Mutating a minibinder against a 2'-5' RNA ligase family protein

The target is a 2'-5' RNA ligase family protein from Bacillota.

Target sequence: MRKEYAVLAYFDFETEVKLKQFWRELYELGITDYGVIPKNRRPHITLADYQDIDVEKLSLMIEQYFTHQAQVTIQLNTLGSFIGRKMLYLAPTMTKELLDLHGNYHEAFEQFNQNPNSYYLPQRWVPHCSVAGHLTEETLLQAFEYCQKNISCIQATIMEIGLVEVFFNEAGSVVKERLILSKTLKVSN

Starting binder sequence: MKEYTEEQKKMLEALEELFKEAKKKGFSEEQIEQALYAFVRKFMRNFDDLEEMKAMVEIVKELMQ

Modelled complex:
Amino acid sequence: MRKEYAVLAYFDFETEVKLKQFWRELYELGITDYGVIPKNRRPHITLADYQDIDVEKLSLMIEQYFTHQAQVTIQLNTLGSFIGRKMLYLAPTMTKELLDLHGNYHEAFEQFNQNPNSYYLPQRWVPHCSVAGHLTEETLLQAFEYCQKNISCIQATIMEIGLVEVFFNEAGSVVKERLILSKTLKVSN
Amino acid sequence: MKEYTEEQKKMLEALEELFKEAKKKGFSEEQIEQALYAFVRKFMRNFDDLEEMKAMVEIVKELMQ
């Protein structure tokens, strides 16, 4: 089973429940299994991805680095789909705090970058929380129509950073995620 | 009435103590609510159990009334 690593931003508990409920609804409608079939998958915004890294060193540095990070409030207010991909996401307003969360991380962790074409690098990053993946053209339109009618804008707080192992089957689909490290971010005063 | 598992009962007891301590220290209701959710997340055994997550939201909201 092939694996990769990701640094994920997780949300406040109520937002996580809302997004997982939405994943359940899309699954029950027969639109996608994106958020339901992979084990331990949580709603998130990806900050970074890695393939071959010293995971013990990365874990130690992530734990120390995020000890002082304040929580970041965002508003998920945009439905999007990357051109050429059959998927659907919620995107946030790009605030300075969100931009800095990502940019400051990559400045401190540049030594771990292996793929100059990663879409999670500075200058390439489009922040997003995926709600549907592996769609057909028909189910993409169905997913978009459903989300546009049934999702209100979400005021969310990024409260937790996870370092995660992502496991792929032989077909290249994610089968499970395993949390290596979790850091709860500091409450803003 | 839904009957709680032993794990859920332990979590409820921990949440009640956290709430009492936070009120004694003068934290706001918003601060207490966020701390309760953070605590609940640490004791969740399975993030795939949406029904348990929903139940925890209801419990926290009831405690905050």

Nothing here is measured: every structure and every effect on binding is a computed prediction.

Trial 1 makes Glu52Met and Met53Glu in the binder's third helix. The starting design docks too uncertainly to assign either residue contacts. The mutated form is predicted to grip the target far more tightly, and becomes the baseline. Met52 makes no lasting contact, while Glu53 rests against target Phe13 and forms a salt bridge with target Lys20, despite the like charge of target Glu16 nearby. That bridge may help anchor the helix, though the two mutations are not tested separately.

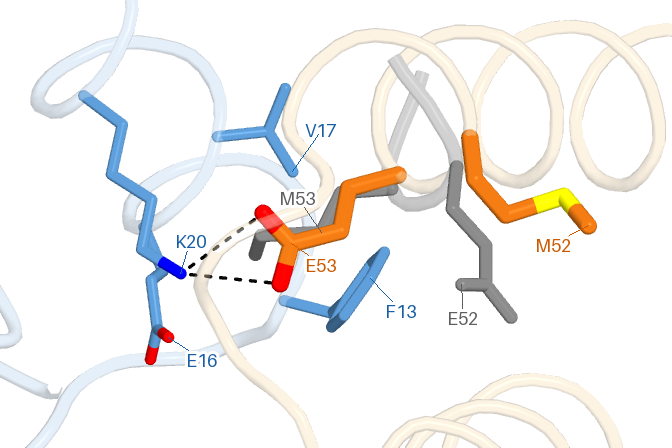
Met53Glu and Glu52Met with target Phe13, Glu16, Val17 and Lys20; old side chains are gray, new ones orange and target residues blue. The close-ups each come from a single predicted structure, whose polar contacts are dashed; the text goes by what most predictions agree on, which may be fewer bonds.

Trial 2 makes Phe43Ala in the second helix and Glu51Asp in the third. Neither old residue holds a contact with the target. The pair makes for a better predicted binder and is carried forward. Ala43 also stays out of contact, but Asp51 forms a salt bridge with target Arg24. The shorter acid may position its charge better.

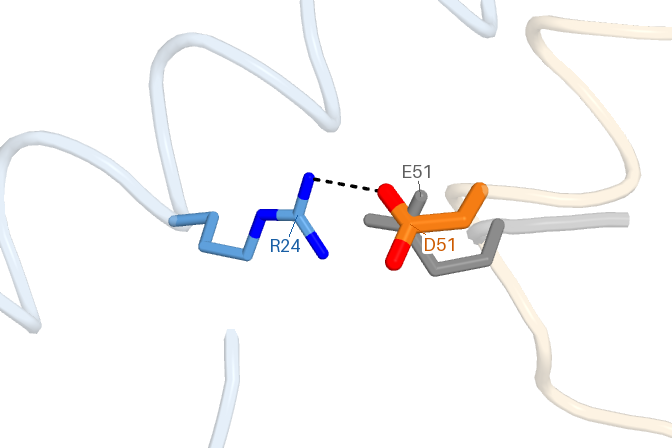
Glu51Asp with target Arg24.

Trial 3 makes Tyr37Arg and Asp51Leu. Binder Tyr37, in the second helix, lies against target Phe13, and Asp51 pairs with target Arg24. So mutated, the binder is expected to bind far less strongly, and the baseline stays. No reliable docking emerges, plausibly because an aromatic contact and a charge pair are removed together.

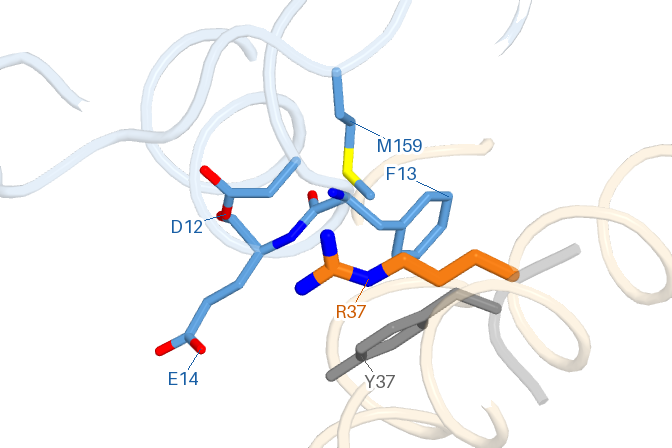
Tyr37Arg, overlaid on the baseline pose, with target Asp12, Phe13, Glu14 and Met159.

Trial 4 makes Glu33Arg in the second helix and Lys61Arg in the third. Glu33 has no stable contact, and Lys61 bridges to target Glu14. The prediction is a probable improvement, and both mutations join the baseline. Arg61 keeps the bridge, Arg33 finds no lasting partner, and binder Tyr37 now packs against and hydrogen-bonds to Glu14. Added positive charge may suit this acidic patch, but neither mutation can be credited alone.

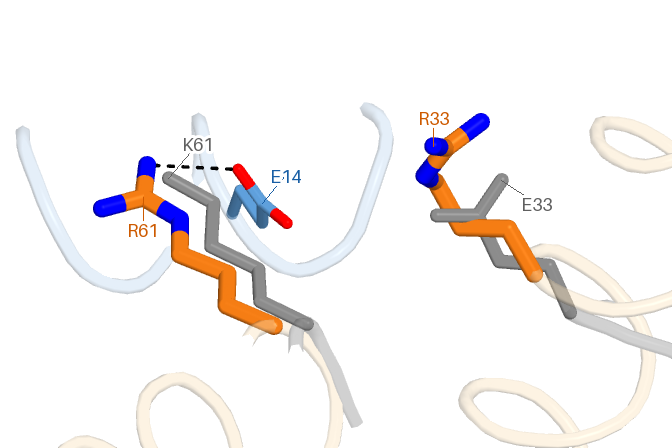
Lys61Arg and Glu33Arg with target Glu14.

Trial 5 makes Gln34Asp and Lys54Ile. Gln34, in the second helix, hydrogen-bonds to target Gln71 and leans on target Met159. Lys54, in the third, lies across target Val17 and Gln21 and hydrogen-bonds to Gln21, close to the like-charged Arg24. Predicted binding strength falls far below the baseline's, and the pair is dropped. The binder's placement becomes uncertain, perhaps because both replacements are too short to reach the old partners.

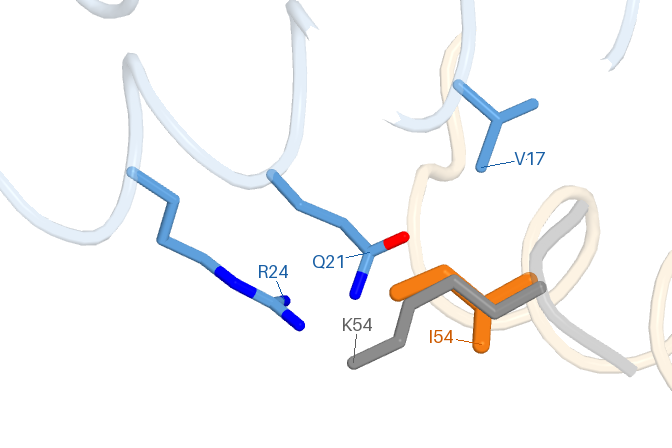
Lys54Ile with target Val17, Gln21 and Arg24.

Trial 6 makes Tyr37His and Glu53Asp. Tyr37 contacts target Phe13 and Glu14, while Glu53 contacts target Phe13 and Lys20. The variant is modelled as binding far less strongly than the baseline and is set aside. It has no dependable pose. Histidine keeps a ring and aspartate keeps the charge, so size and reach may matter at one or both positions.

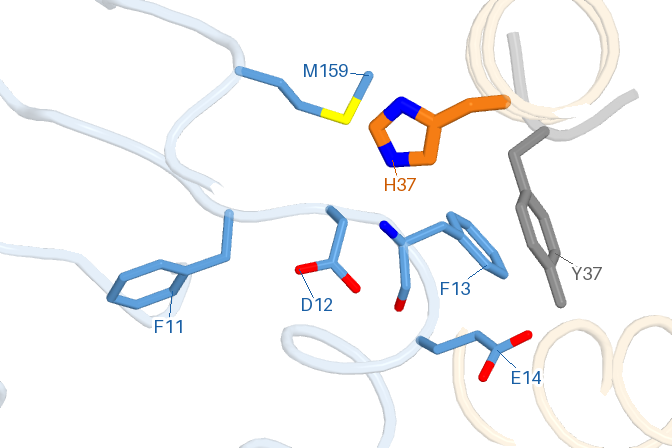
Tyr37His, overlaid on the baseline pose, with target Phe11, Asp12, Phe13, Glu14 and Met159.

Trial 7 makes Lys54Pro and Met56Glu in the third helix. Lys54 covers target Val17 and Gln21, whereas Met56 only grazes target Phe13. This form is predicted to grip far less tightly and is not kept. Its docking is unresolved. Proline lacks the backbone NH that a helix needs, so it may distort the helix as well as remove the lysine's contacts.

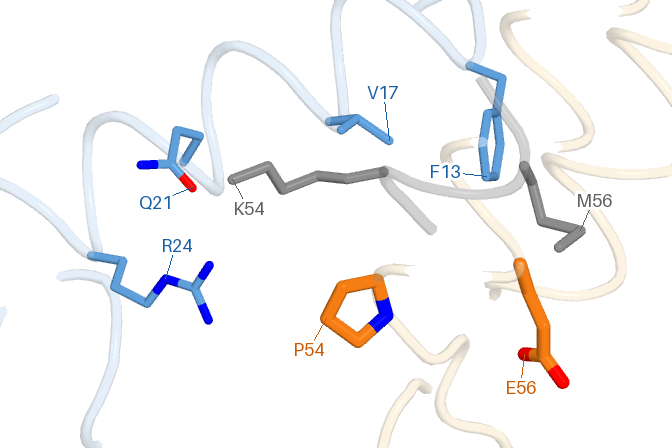
Lys54Pro and Met56Glu, overlaid on the baseline pose, with target Phe13, Val17, Gln21 and Arg24.

Trial 8 makes Met1Leu and Phe47Glu, at two loop positions that keep no contact with the target. The result is an essentially unchanged predicted binder, and the baseline stays. The new residues do not engage the target either, which probably explains why even trading a ring for an acid matters so little.

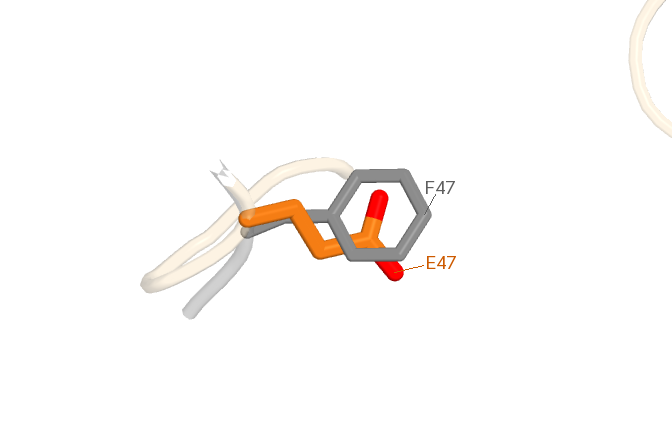
Phe47Glu, with no target residue near enough to draw.

Trial 9 makes Tyr37Asn and Asp51Lys. Tyr37 sits on target Phe13 and Glu14, and Asp51 bridges to target Arg24. With these mutations the binder is expected to bind far less strongly, so they are discarded. Asn37 touches target Asp12 and Met159 and hydrogen-bonds to the backbone of Phe13, while Lys51 has no partner. Binder Arg33, Gln34 and Leu36 gain contacts, but Gln34 leaves Met159, and binder Arg41 loses its packing on Phe13 and its bridge to target Glu16. The rearranged second helix apparently cannot make up for the missing ring and charge pair.

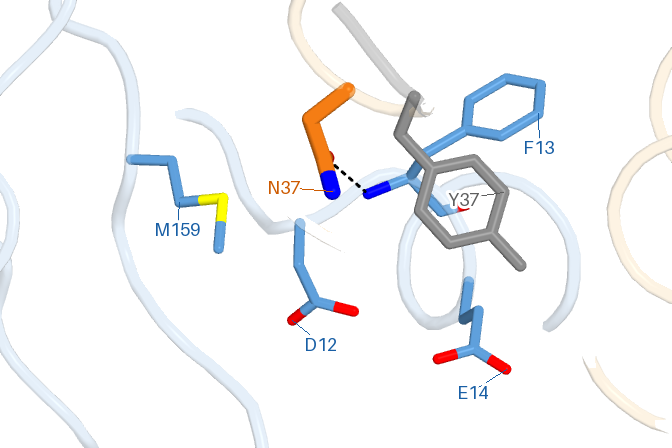
Tyr37Asn with target Asp12, Phe13, Glu14 and Met159.

Trial 10 makes Glu29Lys and Lys54Ile. Glu29, in the second helix, has no regular partner, and Lys54 contacts target Val17 and Gln21. The forecast is a large impairment, and the baseline stands. Lys29 makes no lasting contact. Ile54 still touches Gln21 but loses the hydrogen bond and Val17, and binder Gln34 slips off target Met159. The short, branched isoleucine, shared with trial 5, is the likelier cause.

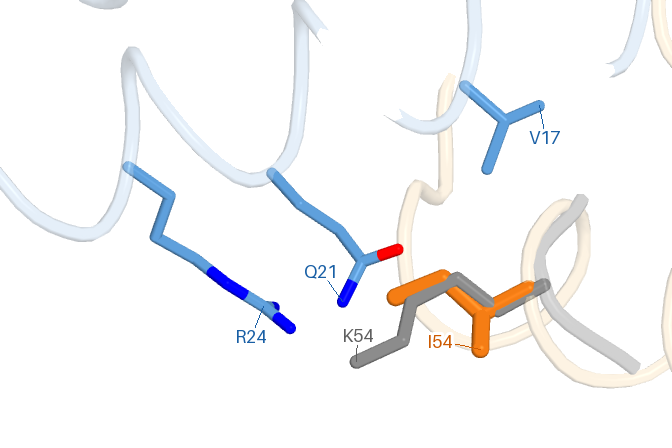
Lys54Ile with target Val17, Gln21 and Arg24.

Trial 11 makes Gln34Ser and Lys54Arg. Gln34 reaches target Gln71 and Met159, and Lys54 spans target Val17 and Gln21. Computed binding strength is lower than the baseline's, so neither is kept. Arg54 reproduces the lysine's contacts, whereas Ser34 loses the bond to Gln71 and only brushes Met159. This suggests that position 34 needs length, although a cost from arginine is not excluded.

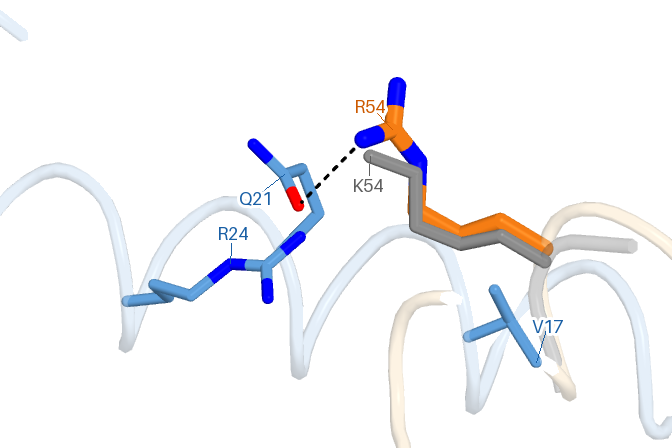
Lys54Arg with target Val17, Gln21 and Arg24.

Trial 12 makes Gln34Thr and Glu53Lys. Gln34 hydrogen-bonds to target Gln71, and Glu53 pairs with target Lys20. The variant is predicted to bind far less strongly than the baseline and is dropped. No trustworthy pose is found. Lys53 would face a like charge at Lys20, and threonine, like serine, is probably too short for Gln71.

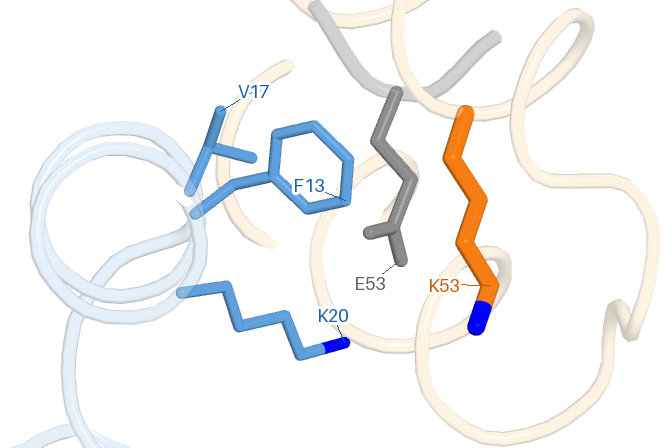
Glu53Lys, overlaid on the baseline pose, with target Phe13, Val17 and Lys20.

Trial 13 makes Lys54Arg and Val57Thr. Lys54 lies on target Val17 and Gln21, and Val57, a turn further along the helix, nestles against target Phe13, Glu14 and Val17. This form has a far looser predicted grip and is set aside. Its placement is uncertain. Since Arg54 keeps its contacts in trial 11, suspicion falls on Thr57, which has valine's shape but brings a hydroxyl into a largely nonpolar site.

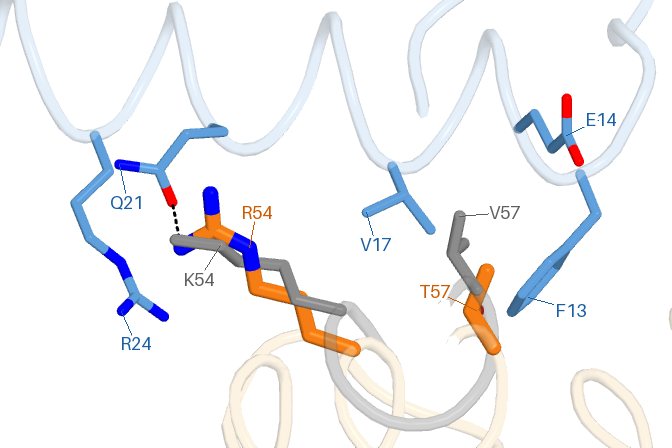
Lys54Arg and Val57Thr with target Phe13, Glu14, Val17, Gln21 and Arg24.

Trial 14 makes Glu53Gln and Arg61Gln. The old residues form salt bridges with target Lys20 and Glu14, respectively. The mutations make for a far worse predicted binder, and the baseline stays. Each glutamine hydrogen-bonds to the same partner, but Gln53 no longer packs on target Phe13. Binder Met44 gains a contact with Phe13, while Gln34 loses both its partners and Arg41 its bridge to target Glu16. Neutral hydrogen bonds seem poor substitutes for the charge pairs.

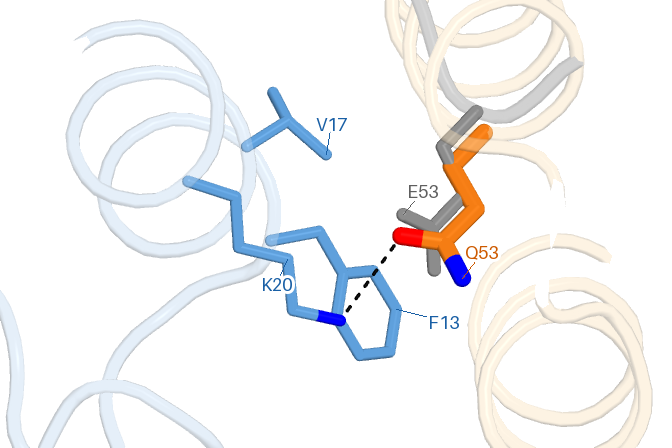
Glu53Gln with target Phe13, Val17 and Lys20.

Trial 15 makes Tyr37Met and Lys54Pro. Tyr37 packs against target Phe13 and Glu14, and Lys54 against target Val17 and Gln21. Mutated this way, the binder is expected to bind far less strongly, and the pair is discarded. As in trial 7, the docking is unresolved. Proline could account for that alone, so little can be inferred about methionine.

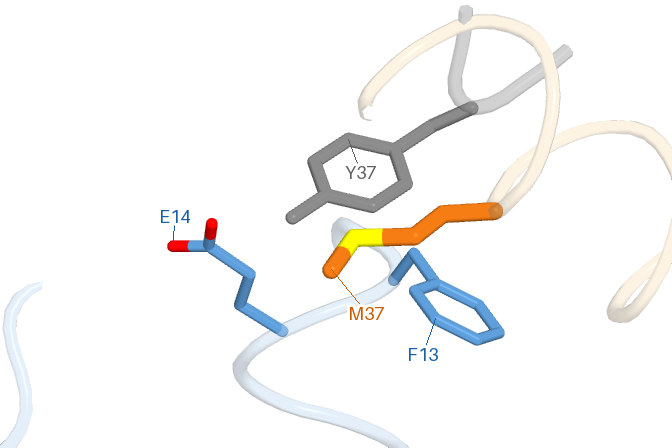
Tyr37Met with target Phe13 and Glu14.

Trial 16 makes Leu50Asp and Lys54Glu in the third helix. Leu50 rests on target Lys20, Gln21 and Arg24, and Lys54 contacts target Val17 and Gln21 near Arg24. The prediction is a severe impairment, and neither is kept. No clear pose remains. Acids might seem suited to this basic patch, but the lost packing by leucine and by the lysine's carbon chain probably outweighs any attraction.

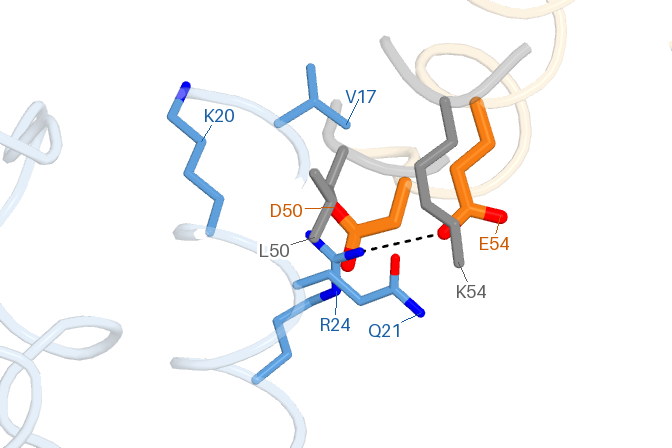
Lys54Glu and Leu50Asp with target Val17, Lys20, Gln21 and Arg24.

Trial 17 makes Tyr37Leu and Glu53Val. Both old residues touch target Phe13; Tyr37 also hydrogen-bonds to target Glu14, and Glu53 bridges to target Lys20. Modelled binding strength is far below that of the baseline, which stays. The variant cannot be placed with confidence. Nonpolar side chains could suit Phe13, but these are smaller and cannot supply either polar interaction.

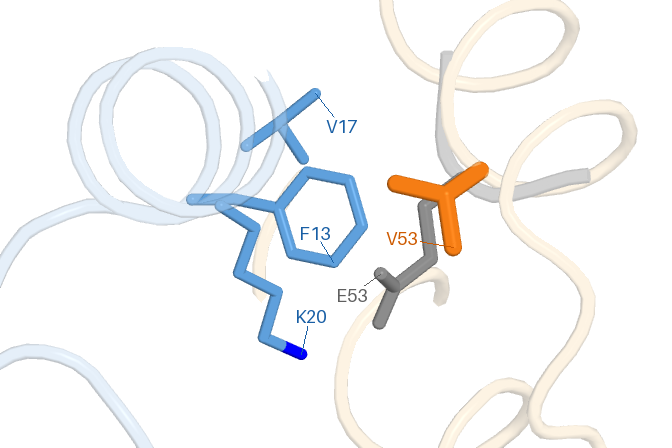
Glu53Val, overlaid on the baseline pose, with target Phe13, Val17 and Lys20.

Trial 18 makes Tyr37Phe and Met56Phe. Tyr37 packs on target Phe13 and Glu14 and hydrogen-bonds to the latter, while Met56 skims Phe13. The variant is predicted to bind less strongly than the baseline and is not adopted. Phe37 retains the packing without the hydrogen bond, and Phe56 holds no contact. Binder Arg33 and Arg41 gain bridges to target Glu14 and Glu160, respectively, while Val57 loses touch with Glu14. The loss is milder than with other replacements of Tyr37, suggesting that the ring does much of the work and the hydroxyl may add to it.

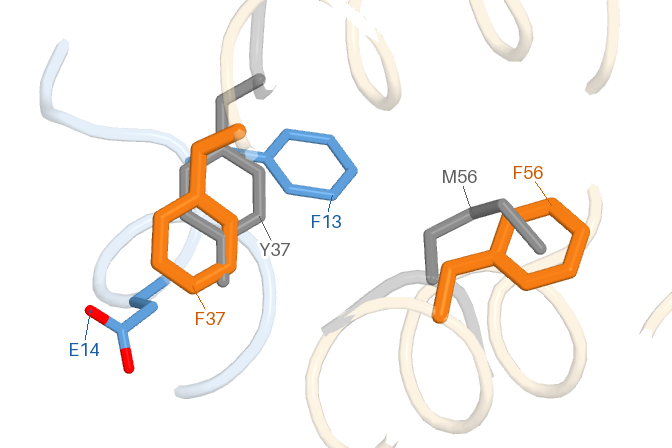
Tyr37Phe and Met56Phe with target Phe13 and Glu14.

The best design is the baseline from trial 4, carrying Glu33Arg, Phe43Ala, Glu51Asp, Glu52Met, Met53Glu and Lys61Arg. It docks with confidence and is predicted to bind far better than the start.

Final binder sequence: MKEYTEEQKKMLEALEELFKEAKKKGFSEEQIRQALYAFVRKAMRNFDDLDMEKAMVEIVRELMQ

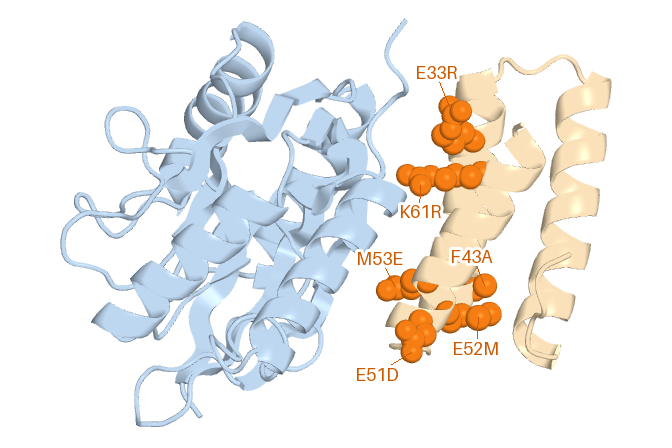
The final complex, with the target pale blue, the binder pale orange and side chains that differ from the start as orange spheres.

The predictions favor a binder that surrounds target Phe13 and Val17 with close packing, here from Tyr37, Val40, Arg41, Glu53, Lys54 and Val57. Position 37 seems to want an aromatic ring, preferably tyrosine for its bond to target Glu14, and positions 50 and 57 want nonpolar side chains. Long side chains with polar tips suit position 34, reaching target Gln71 and Met159, and position 54, reaching target Gln21.

Around this core the predictions favor matched charges: Asp51 for target Arg24, Glu53 for Lys20, Arg61 for Glu14, and Arg41 for Glu16, with Arg41 also bonding to the backbone of target Phe11. As far as paired mutations can show, they disfavor neutralizing or reversing the charges at 51, 53 and 61, shortening the side chains at 34, 37, 53 or 54, making 50 or 57 polar, and placing proline in the third helix.